# Reading an antibody interface on MPT63

The surface considered here lies on MPT63, an immunogenic protein of Mycobacterium tuberculosis. It is a patch of strands and adjoining loops that mixes charged, polar and aliphatic side chains with glycines. The binder is an antibody Fv, made of heavy-chain and light-chain variable domains. Every structure and binding outcome below is computed rather than measured.

Target sequence: AYPITGKLGSELTMTDTVGQVVLGWKVSDLKSSTAVIPGYPVAGQVWEATATVNAIRGSVTPAVSQFNARTADGINYRVLWQAAGPDTISGATIPQGEQSTGKIYFDVTGPSPTIVAMNNGMEDLLIWEP

Starting design: VH: QVQLVQSGAEVKKPGASVKVSCKASGYTFTLVIMEWVRQAPRQGLEWMGEIIPQNGKTRLNQKFKDRVTMTRDTSTSTVYMELSSLRSEDTAVYYCARWKGREAFDYWGQGTLVTVSS VL: DIVMTQTPLSLSVTPGQPASISCRSSQSLYNEKDPYSLYWYLHKPGQPPQLLIYEVSNRASGVPDRFSGSGSGTDFTLKISRVEAEDVGVYYCMQIVGAPYTFGGGTKVEIK

Computed backbone of the complex, before any changes:
Amino acid sequence: AYPITGKLGSELTMTDTVGQVVLGWKVSDLKSSTAVIPGYPVAGQVWEATATVNAIRGSVTPAVSQFNARTADGINYRVLWQAAGPDTISGATIPQGEQSTGKIYFDVTGPSPTIVAMNNGMEDLLIWEP
Amino acid sequence: QVQLVQSGAEVKKPGASVKVSCKASGYTFTLVIMEWVRQAPRQGLEWMGEIIPQNGKTRLNQKFKDRVTMTRDTSTSTVYMELSSLRSEDTAVYYCARWKGREAFDYWGQGTLVTVSS
Amino acid sequence: DIVMTQTPLSLSVTPGQPASISCRSSQSLYNEKDPYSLYWYLHKPGQPPQLLIYEVSNRASGVPDRFSGSGSGTDFTLKISRVEAEDVGVYYCMQIVGAPYTFGGGTKVEIK
């Protein structure tokens, strides 16, 4: 059952709806960032985290748009999915047994986040907390 | 140094239940899918289902769905398969196997013989 | 369910001679996302099944190079270039395109 919760730096597993595809996500190093986000009008302070996706079973197309940085009292800052650079995590499909690592970026317009959450629009799936 | 060590052989009467354990070591238990496969005498291999140890989610072969339960205990790195309403045709060697990336069922436990006799 | 049909059911092979085992699936095992979903296992007496070949043609670690796999679509082959006494057992193909995962009926290899 979702959500699955763990500490920042741990790998958490999830599946597609039918359980045929299985993947792991690891998120670490949530912090403020000096990155410049070309073409995106950043309103607050850019923050970053490092994300790794692991295709445990089946090929995985990472849902990189599902990340939020979150404060302890529940304020969410959406991932900047338009942030493009050599360090940004790729949305390209990963073959079974392989993994991909890259940065995810957030526009933090309020209190500092301490949590990263993956949310599909209806529910939290994965939560990384201190 | 991966090990999958299964519980010992069992003799059961028709209508009883059996619970087979599979204790894992040598890898990160919660990140690797565990599979169950059986083989009846003079027959081939038959997939029974699987469990994701981190969250306990299962997928079961429809043939067994009403009679099989798969669980795990993350504190002991152990998965369990319980088969109920046993029949003589359930006499088989039951294997756990782990799923590893491209290799799929790459490592198997030693097997547990379950004999169902009246 | 995907039915896997192996032929022959048994082989009696003179040591040092080649052997060939066929596996045919009831539907294509090709998938654009994961195109190689066919595996070969050896089940020796008194031992658990052992992975020989993953994804049609890749030998698992420690498997001698006399074992090779090939095929595509619905037709797959395992070859042993020179059968040795240690190769005795029952060989199974397996598909993992989707659950339930299914095995072929097995091919028993014996030494003549």
């Amino acid at each position: 059952a979702y959500p699955i919760t763990g500490k920042l730096g741990s790998e958490l597993t999830m599946t597609d709806t039918v359980g045929q595809v299985v993947l792991g996500w690891k998120v670490s190093d949530l912090k403020s960032s000096t990155a410049v986000i070309p073409g995106y009008p950043v309103a607050g302070q850019v923050w970053e985290a490092t994300a790794t996706v692991n295709a445990i079973r089946g090929s995985v197309t990472p849902a990189v748009s599902q990340f939020n940085a979150r404060t302890a009292d529940g304020i969410n800052y959406r991932v900047l999915w338009q942030a493009a650079g050599p360090d940004t995590i790729s949305g390209a499909t990963i073959p079974q047994g392989e993994q991909s690592t890259g940065k995810i970026y957030f526009d933090v317009t309020g209190p500092s986040p301490t949590i990263v959450a993956m949310n599909n629009g209806m529910e939290d799936l994965l939560i990384w907390e201190p | 140094q991966v090990q999958l060590v299964q519980s010992g052989a069992e003799v059961k009467k028709p209508g009883a239940s059996v619970k087979v354990s599979c204790k894992a070591s040598g890898y990160t238990f919660t990140l690797v899918i565990m599979e169950w496969v059986r083989q009846a005498p003079r027959q081939g291999l038959e997939w029974m289902g699987e469990i994701i140890p981190q969250n306990g989610k299962t997928r079961l072969n429809q043939k067994f769905k009403d009679r099989v339960t798969m669980t795990r205990d993350t504190s002991t790195s152990t998965v369990y398969m319980e088969l109920s309403s046993l029949r003589s045709e359930d006499t088989a060697v039951y294997y756990c196997a782990r799923w590893k990336g491209r290799e799929a069922f790459d490592y198997w436990g030693q097997g547990t013989l379950v004999t169902v006799s009246s | 369910d995907i039915v896997m049909t192996q032929t022959p059911l048994s082989l009696s092979v003179t040591p040092g001679q080649p052997a060939s085992i066929s596996c045919r699936s009831s539907q294509s095992l090709y998938n654009e996302k994961d195109p190689y979903s066919l595996y070969w296992y050896l089940h020796k007496p008194g031992q658990p099944p052992q992975l020989l070949i993953y994804e049609v043609s890749n030998r698992a670690s420690g498997v001698p190079d006399r074992f090779s796999g090939s095929g595509s679509g619905t037709d797959f082959t395992l070859k042993i270039s020179r059968v040795e006494a240690e190769d005795v057992g029952v060989y199974y193909c397996m598909q993992i395109v989707g659950a339930p995962y299914t095995f072929g009926g097995g091919t028993k290899v014996e030494i003549k």

Numbering runs sequentially along each chain, without an antibody numbering scheme. Each candidate is made from, and compared with, the best design so far, called the parent. The starting design has no reliably predicted binding pose.

## Candidate 1

Our calculations indicate that heavy-chain E50D favors complex formation. The Fv now adopts a defined pose, with heavy-chain Asp50 in CDR-H2 forming a salt bridge to target Arg57. Aspartate keeps the negative charge on a shorter side chain, which may fit better in this setting. This candidate becomes the parent.

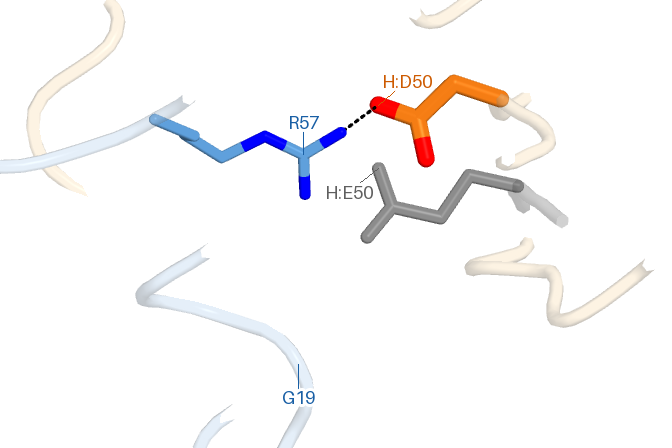
Heavy-chain E50D, with the old side chain in gray, the new one in orange, and target Gly19 and Arg57 in blue. In every panel, a dashed line is a polar contact in that particular model; the description keeps to bonds found in a majority of the models.

## Candidate 2

Grafting heavy-chain L31Y+G101T onto the parent loosens its predicted grip, and the pose becomes uncertain. In the parent, heavy-chain Leu31 (CDR-H1) rests against target Glu11, and the backbone of heavy-chain Gly101 (CDR-H3) hydrogen-bonds to target Gln96. A branched threonine might hinder that close approach, but neither mutation is tested alone.

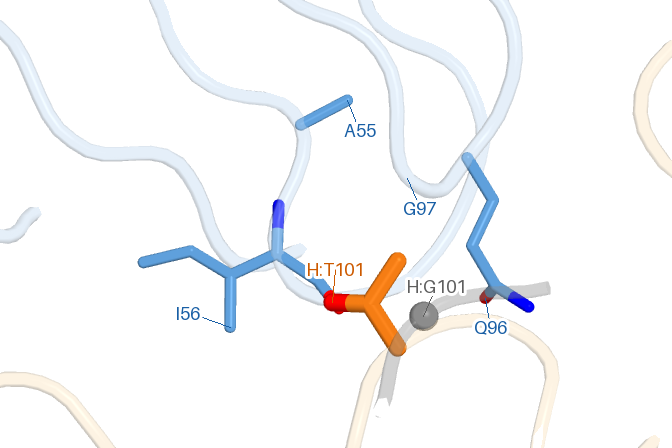
Heavy-chain G101T with target Ile56, Gln96 and Gly97.

## Candidate 3

If the binder acquires heavy-chain Q54A+R102Q and light-chain G98H+A99L, the complex is expected to be far less stable. No dependable pose emerges. Alanine removes most of heavy-chain Gln54 (CDR-H2), which lies against target Thr13. Heavy-chain Arg102 and light-chain Ala99 only graze the target, and light-chain Gly98 makes no lasting contact. Lost packing or added bulk in CDR-L3 could be responsible.

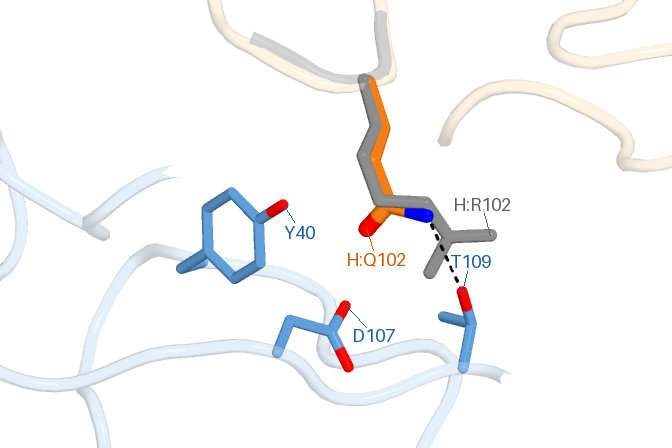
Heavy-chain R102Q with target Tyr40, Asp107 and Thr109, the parent overlaid on the new pose.

## Candidate 4

Versus the parent, the heavy-chain W99Y variant is predicted to be a much weaker binder. Heavy-chain Trp99 in CDR-H3 hydrogen-bonds to the backbone of target Ile56 and packs against target Arg57 and Gln96. With tyrosine, the Fv cannot be placed reliably. Its smaller ring and differently positioned donor may substitute poorly for the indole in this parent.

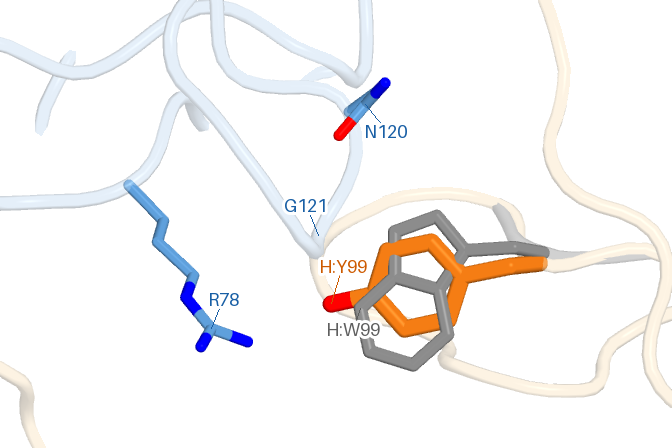
Heavy-chain W99Y with target Arg78, Asn120 and Gly121, the parent overlaid on the new pose.

## Candidate 5

The computed verdict on heavy-chain Q54H + light-chain I96S is much worse binding, with no settled pose. A rigid histidine may not reproduce the packing of heavy-chain Gln54 on target Thr13. However, light-chain Ile96 (CDR-L3), which brushes target Gln96, shrinks at the same time, so the cause remains open.

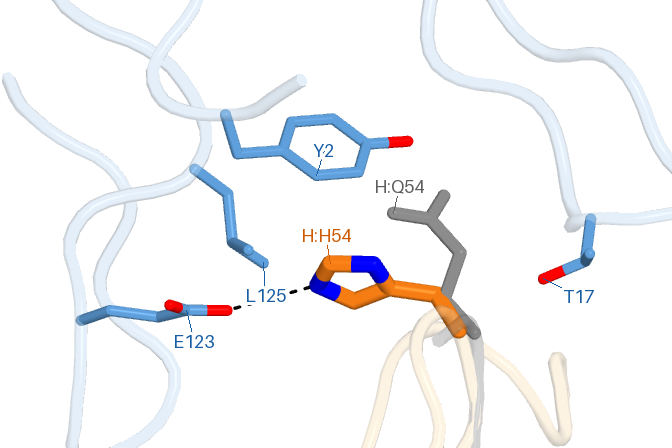
Heavy-chain Q54H with target Tyr2, Thr17, Glu123 and Leu125, the parent overlaid on the new pose.

## Candidate 6

Calculations indicate that heavy-chain K57P disfavors complex formation. This CDR-H2 position loses its faint contact with target Thr15. Heavy-chain Gln54, Arg59 and Trp99 also stop packing against target Thr13, Arg57 and Gln96, respectively, while heavy-chain Asn55 and Arg59 pick up target Ile4 and Gly19. Proline restricts the backbone and plausibly reshapes the loop.

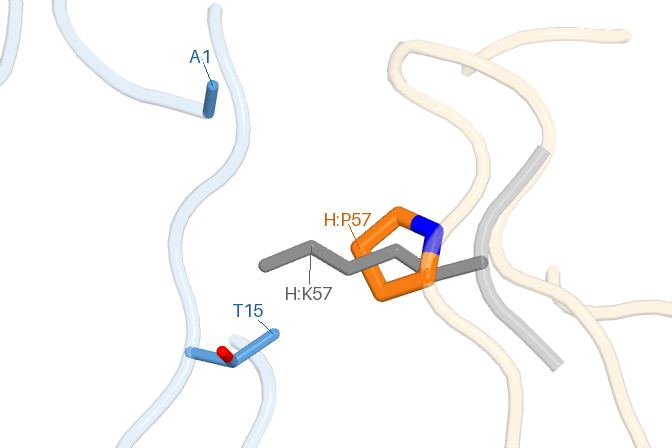
Heavy-chain K57P with target Ala1 and Thr15.

## Candidate 7

Adding heavy-chain L31S + light-chain D34F greatly improves the parent's modelled grip. In CDR-L1, light-chain Asp34 lies against target Gly58 and Ser59 and hydrogen-bonds to the latter's backbone. Phenylalanine instead covers target Gln20, Arg57 and Gly58, whose flat groups can suit an aromatic ring.

Heavy-chain Ser31 only skims target Glu11 and Ile56. Meanwhile CDR-H2 gains packing on target Leu12 and Thr13 and a hydrogen bond to the Thr13 backbone, although some heavy-chain packing on target Arg57 and Gln96 is lost. Neither mutation can be credited alone, and both are carried forward.

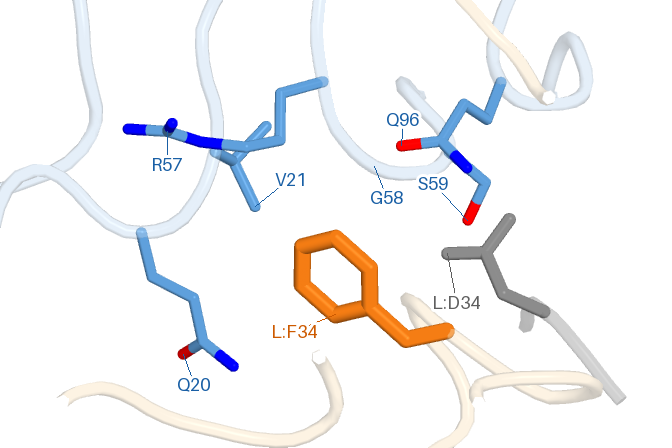
Light-chain D34F with target Gln20, Arg57, Gly58 and Ser59.

## Candidate 8

Assuming the binder acquires heavy-chain W99E, the complex is predicted to be far less stable. Glutamate forms a salt bridge with target Arg57 but gives up tryptophan's packing there and its hydrogen bond to the target Ile56 backbone. Light-chain Tyr101 also loses its hydrogen bond to that arginine. Charge apparently cannot replace a ring here.

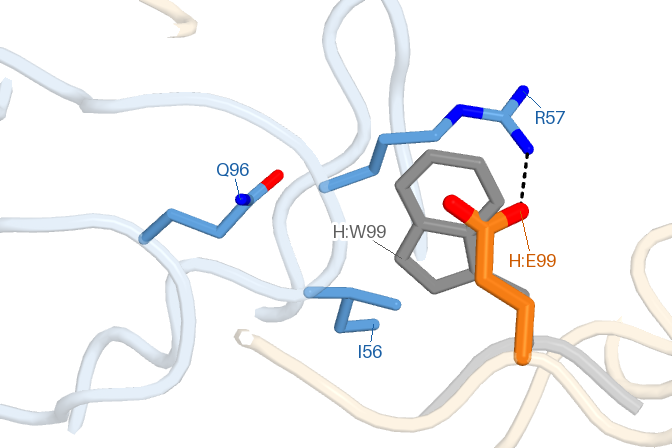
Heavy-chain W99E with target Ile56, Arg57 and Gln96.

## Candidate 9

Against the parent, the heavy-chain I33W+W99Q variant is expected to bind far more weakly, and its pose is unresolved. Heavy-chain Ile33 (CDR-H1) nestles against target Val22, Ile56 and Arg57. Tryptophan may overfill that space, while glutamine removes the CDR-H3 ring beside the same arginine. Either could contribute.

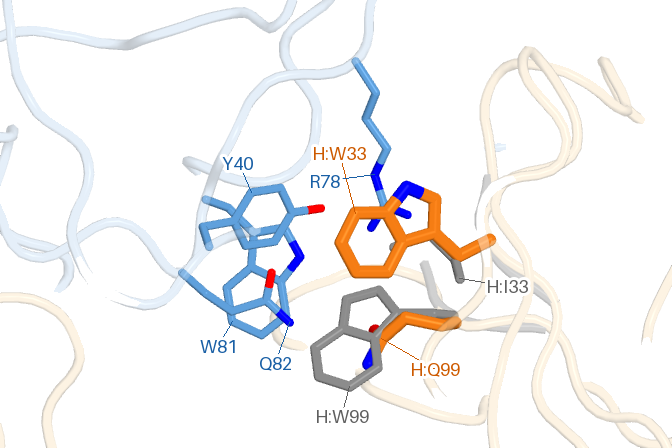
Heavy-chain I33W+W99Q with target Tyr40, Arg78, Trp81 and Gln82, the parent overlaid on the new pose.

## Candidate 10

For light-chain K33T, the predicted verdict is steady binding. This CDR-L1 residue trades packing on target Val21 for target Gly58 and keeps its main-chain hydrogen bond with target Ser59. That bond needs no particular side chain, which may explain the tolerance. The parent is retained.

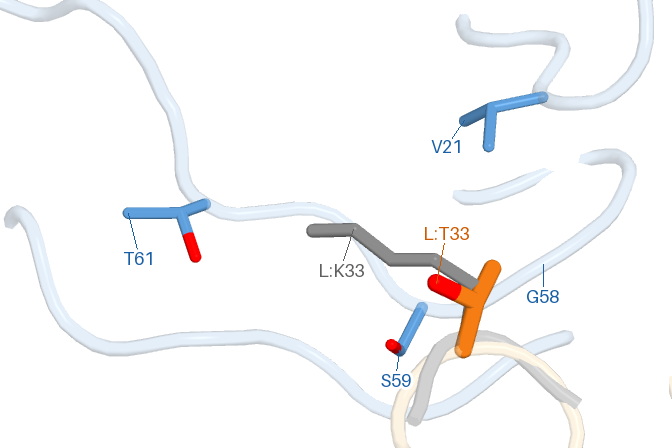
Light-chain K33T with target Val21, Gly58 and Ser59.

## Candidate 11

Our calculations find heavy-chain R59N roughly neutral toward complex formation. Heavy-chain Arg59 (CDR-H2) packs against target Gly19 but sits near the like-charged target Arg57, whereas asparagine makes only glancing contacts. Relief of repulsion may offset lost packing, though contacts also shift around target Thr15 and Gln20. The mutation is not kept.

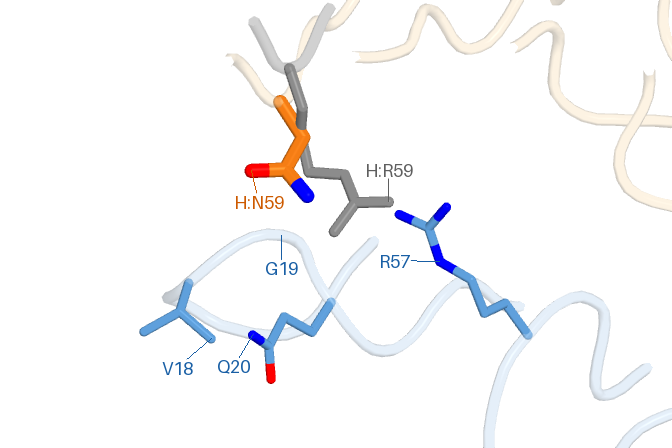
Heavy-chain R59N with target Val18, Gly19 and Arg57.

## Candidate 12

Grafting heavy-chain I33E onto the parent sharply loosens its computed grip, leaving no trustworthy pose. Although target Arg57 is close, the original isoleucine also touches the nonpolar target Val22 and Ile56. Burying a carboxylate against them is probably costly.

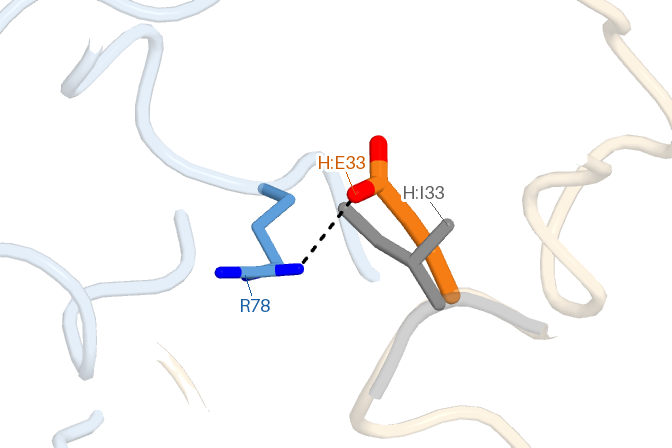
Heavy-chain I33E with target Arg78, the parent overlaid on the new pose.

## Candidate 13

With heavy-chain R102K, the complex is expected to be more stable. The CDR-H3 arginine merely brushes target Gln96 and Gly97. Lysine hydrogen-bonds to the target Gln96 backbone and packs against target Glu98, forming a salt bridge. Since the charge is unchanged, its more compact tip probably fits better. This candidate becomes the parent.

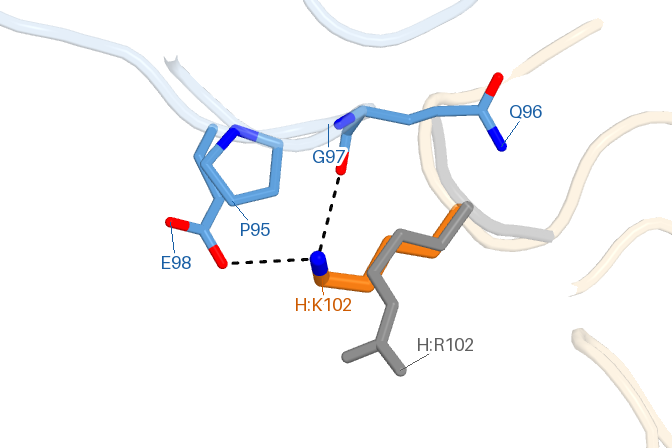
Heavy-chain R102K with target Gln96, Gly97 and Glu98.

## Candidate 14

Versus the parent, the variant with heavy-chain I52A+Q54I+K57Y and light-chain E32V is predicted to bind much more weakly, without a clear pose. In the parent, heavy-chain Ile52 packs against target Thr13 and Val22, while heavy-chain Gln54 and Lys57 hydrogen-bond to target Thr13 and Thr15. The light-chain Glu32 backbone bonds to target Ser59. Disrupting CDR-H2 along the target strand is a plausible cause, but no mutation is isolated.

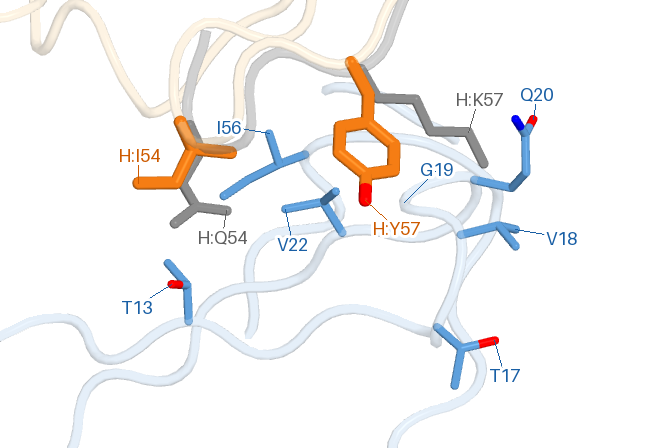
Heavy-chain Q54I+K57Y with target Thr13, Thr17 and Val22, the parent overlaid on the new pose.

## Candidate 15

The modelled verdict on heavy-chain W99Y + light-chain N31S is worse binding. Tyrosine packs against target Arg57 and Gln96, and the hydrogen bond moves from the target Ile56 backbone to Gln96. Light-chain position 31 (CDR-L1) has no persistent contact either way. CDR-H2 loses contacts with target Ile4, Leu12 and Thr13, which may account for the decline.

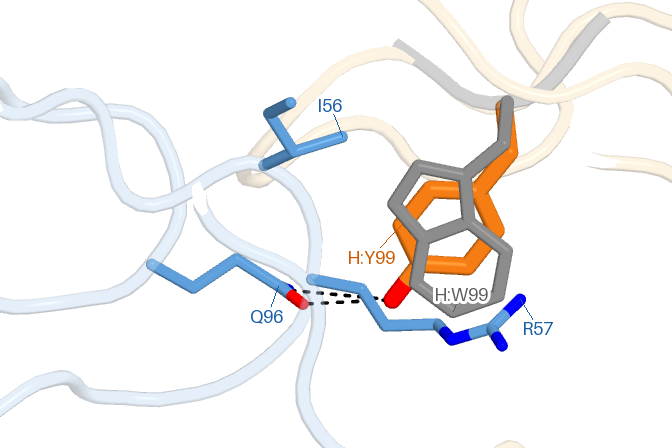
Heavy-chain W99Y with target Ile56, Arg57 and Gln96.

## Candidate 16

Calculations indicate that heavy-chain V32S+D50E+W99Y with light-chain Y101F favors complex formation. Heavy-chain Glu50 keeps the salt bridge to target Arg57, and heavy-chain Ser32 (CDR-H1) now grazes target Ile56. Heavy-chain Tyr99 engages target Arg57 and Gln96 as in candidate 15. In CDR-L3, light-chain Phe101 replaces a hydrogen bond to target Arg57 with packing against it and target Gln20. Heavy-chain Ser31 and Arg59 gain hydrogen bonds to target Glu11 and Gln20.

All four mutations are carried forward. Notice that W99Y fares poorly in earlier candidates and that D50E reverses candidate 1. Their value seems to depend on their neighbors, perhaps because several side chains share target Arg57.

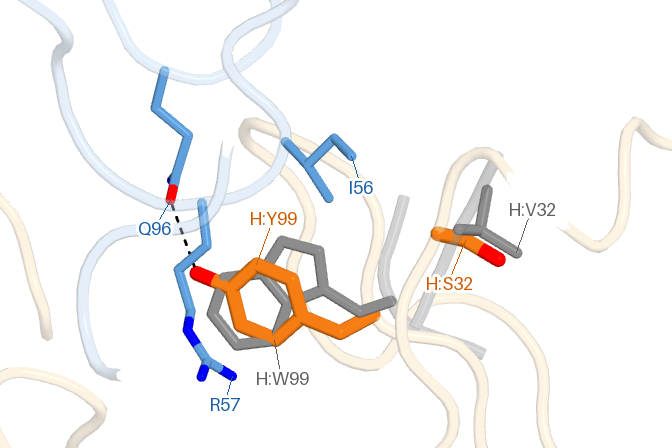
Heavy-chain V32S+W99Y with target Ile56, Arg57 and Gln96.

## Candidate 17

Introducing light-chain F101Q leaves the parent's predicted grip about unchanged. The ring's packing on target Gln20 and Arg57 dwindles to a light touch on the arginine, and heavy-chain Arg59 and light-chain Ile96 lose their hydrogen bonds to target Gln20. The contacts do not explain why this costs so little. The parent stays.

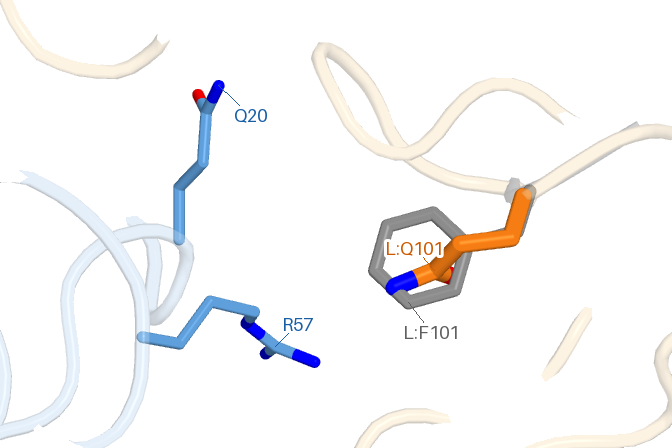
Light-chain F101Q with target Gln20 and Arg57.

## Candidate 18

If the binder acquires heavy-chain I33Y, the complex is predicted to be far less stable, and no reliable pose remains. Tyrosine is probably too large for the space that isoleucine fills against target Val22, Ile56 and Arg57, consistent with the tryptophan in candidate 9.

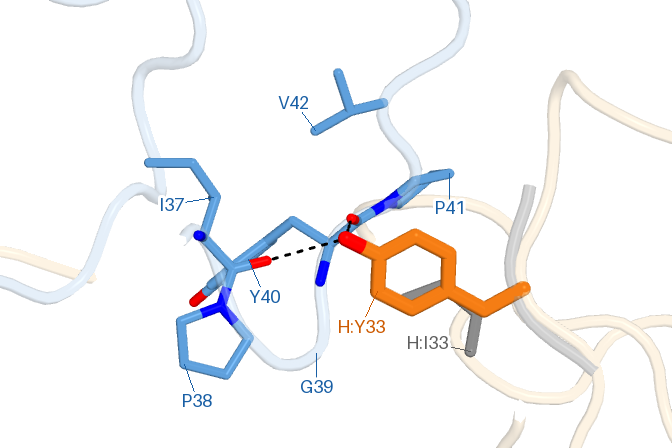
Heavy-chain I33Y with target Ile37, Tyr40 and Val42, the parent overlaid on the new pose.

## The resulting design and its target

Candidate 16 is the best overall, with far better predicted binding than the start. Its net changes are heavy-chain L31S+V32S+W99Y+R102K and light-chain D34F+Y101F.

Final design: VH: QVQLVQSGAEVKKPGASVKVSCKASGYTFTSSIMEWVRQAPRQGLEWMGEIIPQNGKTRLNQKFKDRVTMTRDTSTSTVYMELSSLRSEDTAVYYCARYKGKEAFDYWGQGTLVTVSS VL: DIVMTQTPLSLSVTPGQPASISCRSSQSLYNEKFPYSLYWYLHKPGQPPQLLIYEVSNRASGVPDRFSGSGSGTDFTLKISRVEAEDVGVYYCMQIVGAPFTFGGGTKVEIK

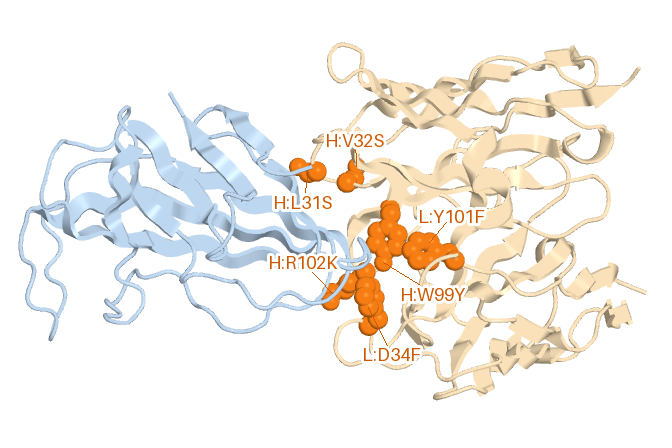
The whole final complex, with the target in pale blue, the binder in pale orange and side chains that differ from the start as orange spheres.

The predictions favor surrounding target Arg57 with both charge and packing. Acidic residues at heavy-chain positions 35 and 50 supply salt bridges, aromatic rings at heavy-chain 99 and light-chain 34 lie against it, and a medium-sized aliphatic residue at heavy-chain 33 also reaches target Val22 and Ile56. The preferred acid at heavy-chain 50 and ring at heavy-chain 99 appear to depend on context.

Around this center, the models favor heavy-chain Ile52, Gln54, Asn55 and Lys57 along target Leu12, Thr13 and Thr15, with heavy-chain Gly101 and Lys102 facing target Gln96 and Glu98. Heavy-chain 59 and light-chain 33 and 101 tolerate the polar replacements tried. On the heavy chain, the predictions argue against bulk or negative charge at 33, proline at 57, and losing the ring at 99, even in exchange for a salt bridge.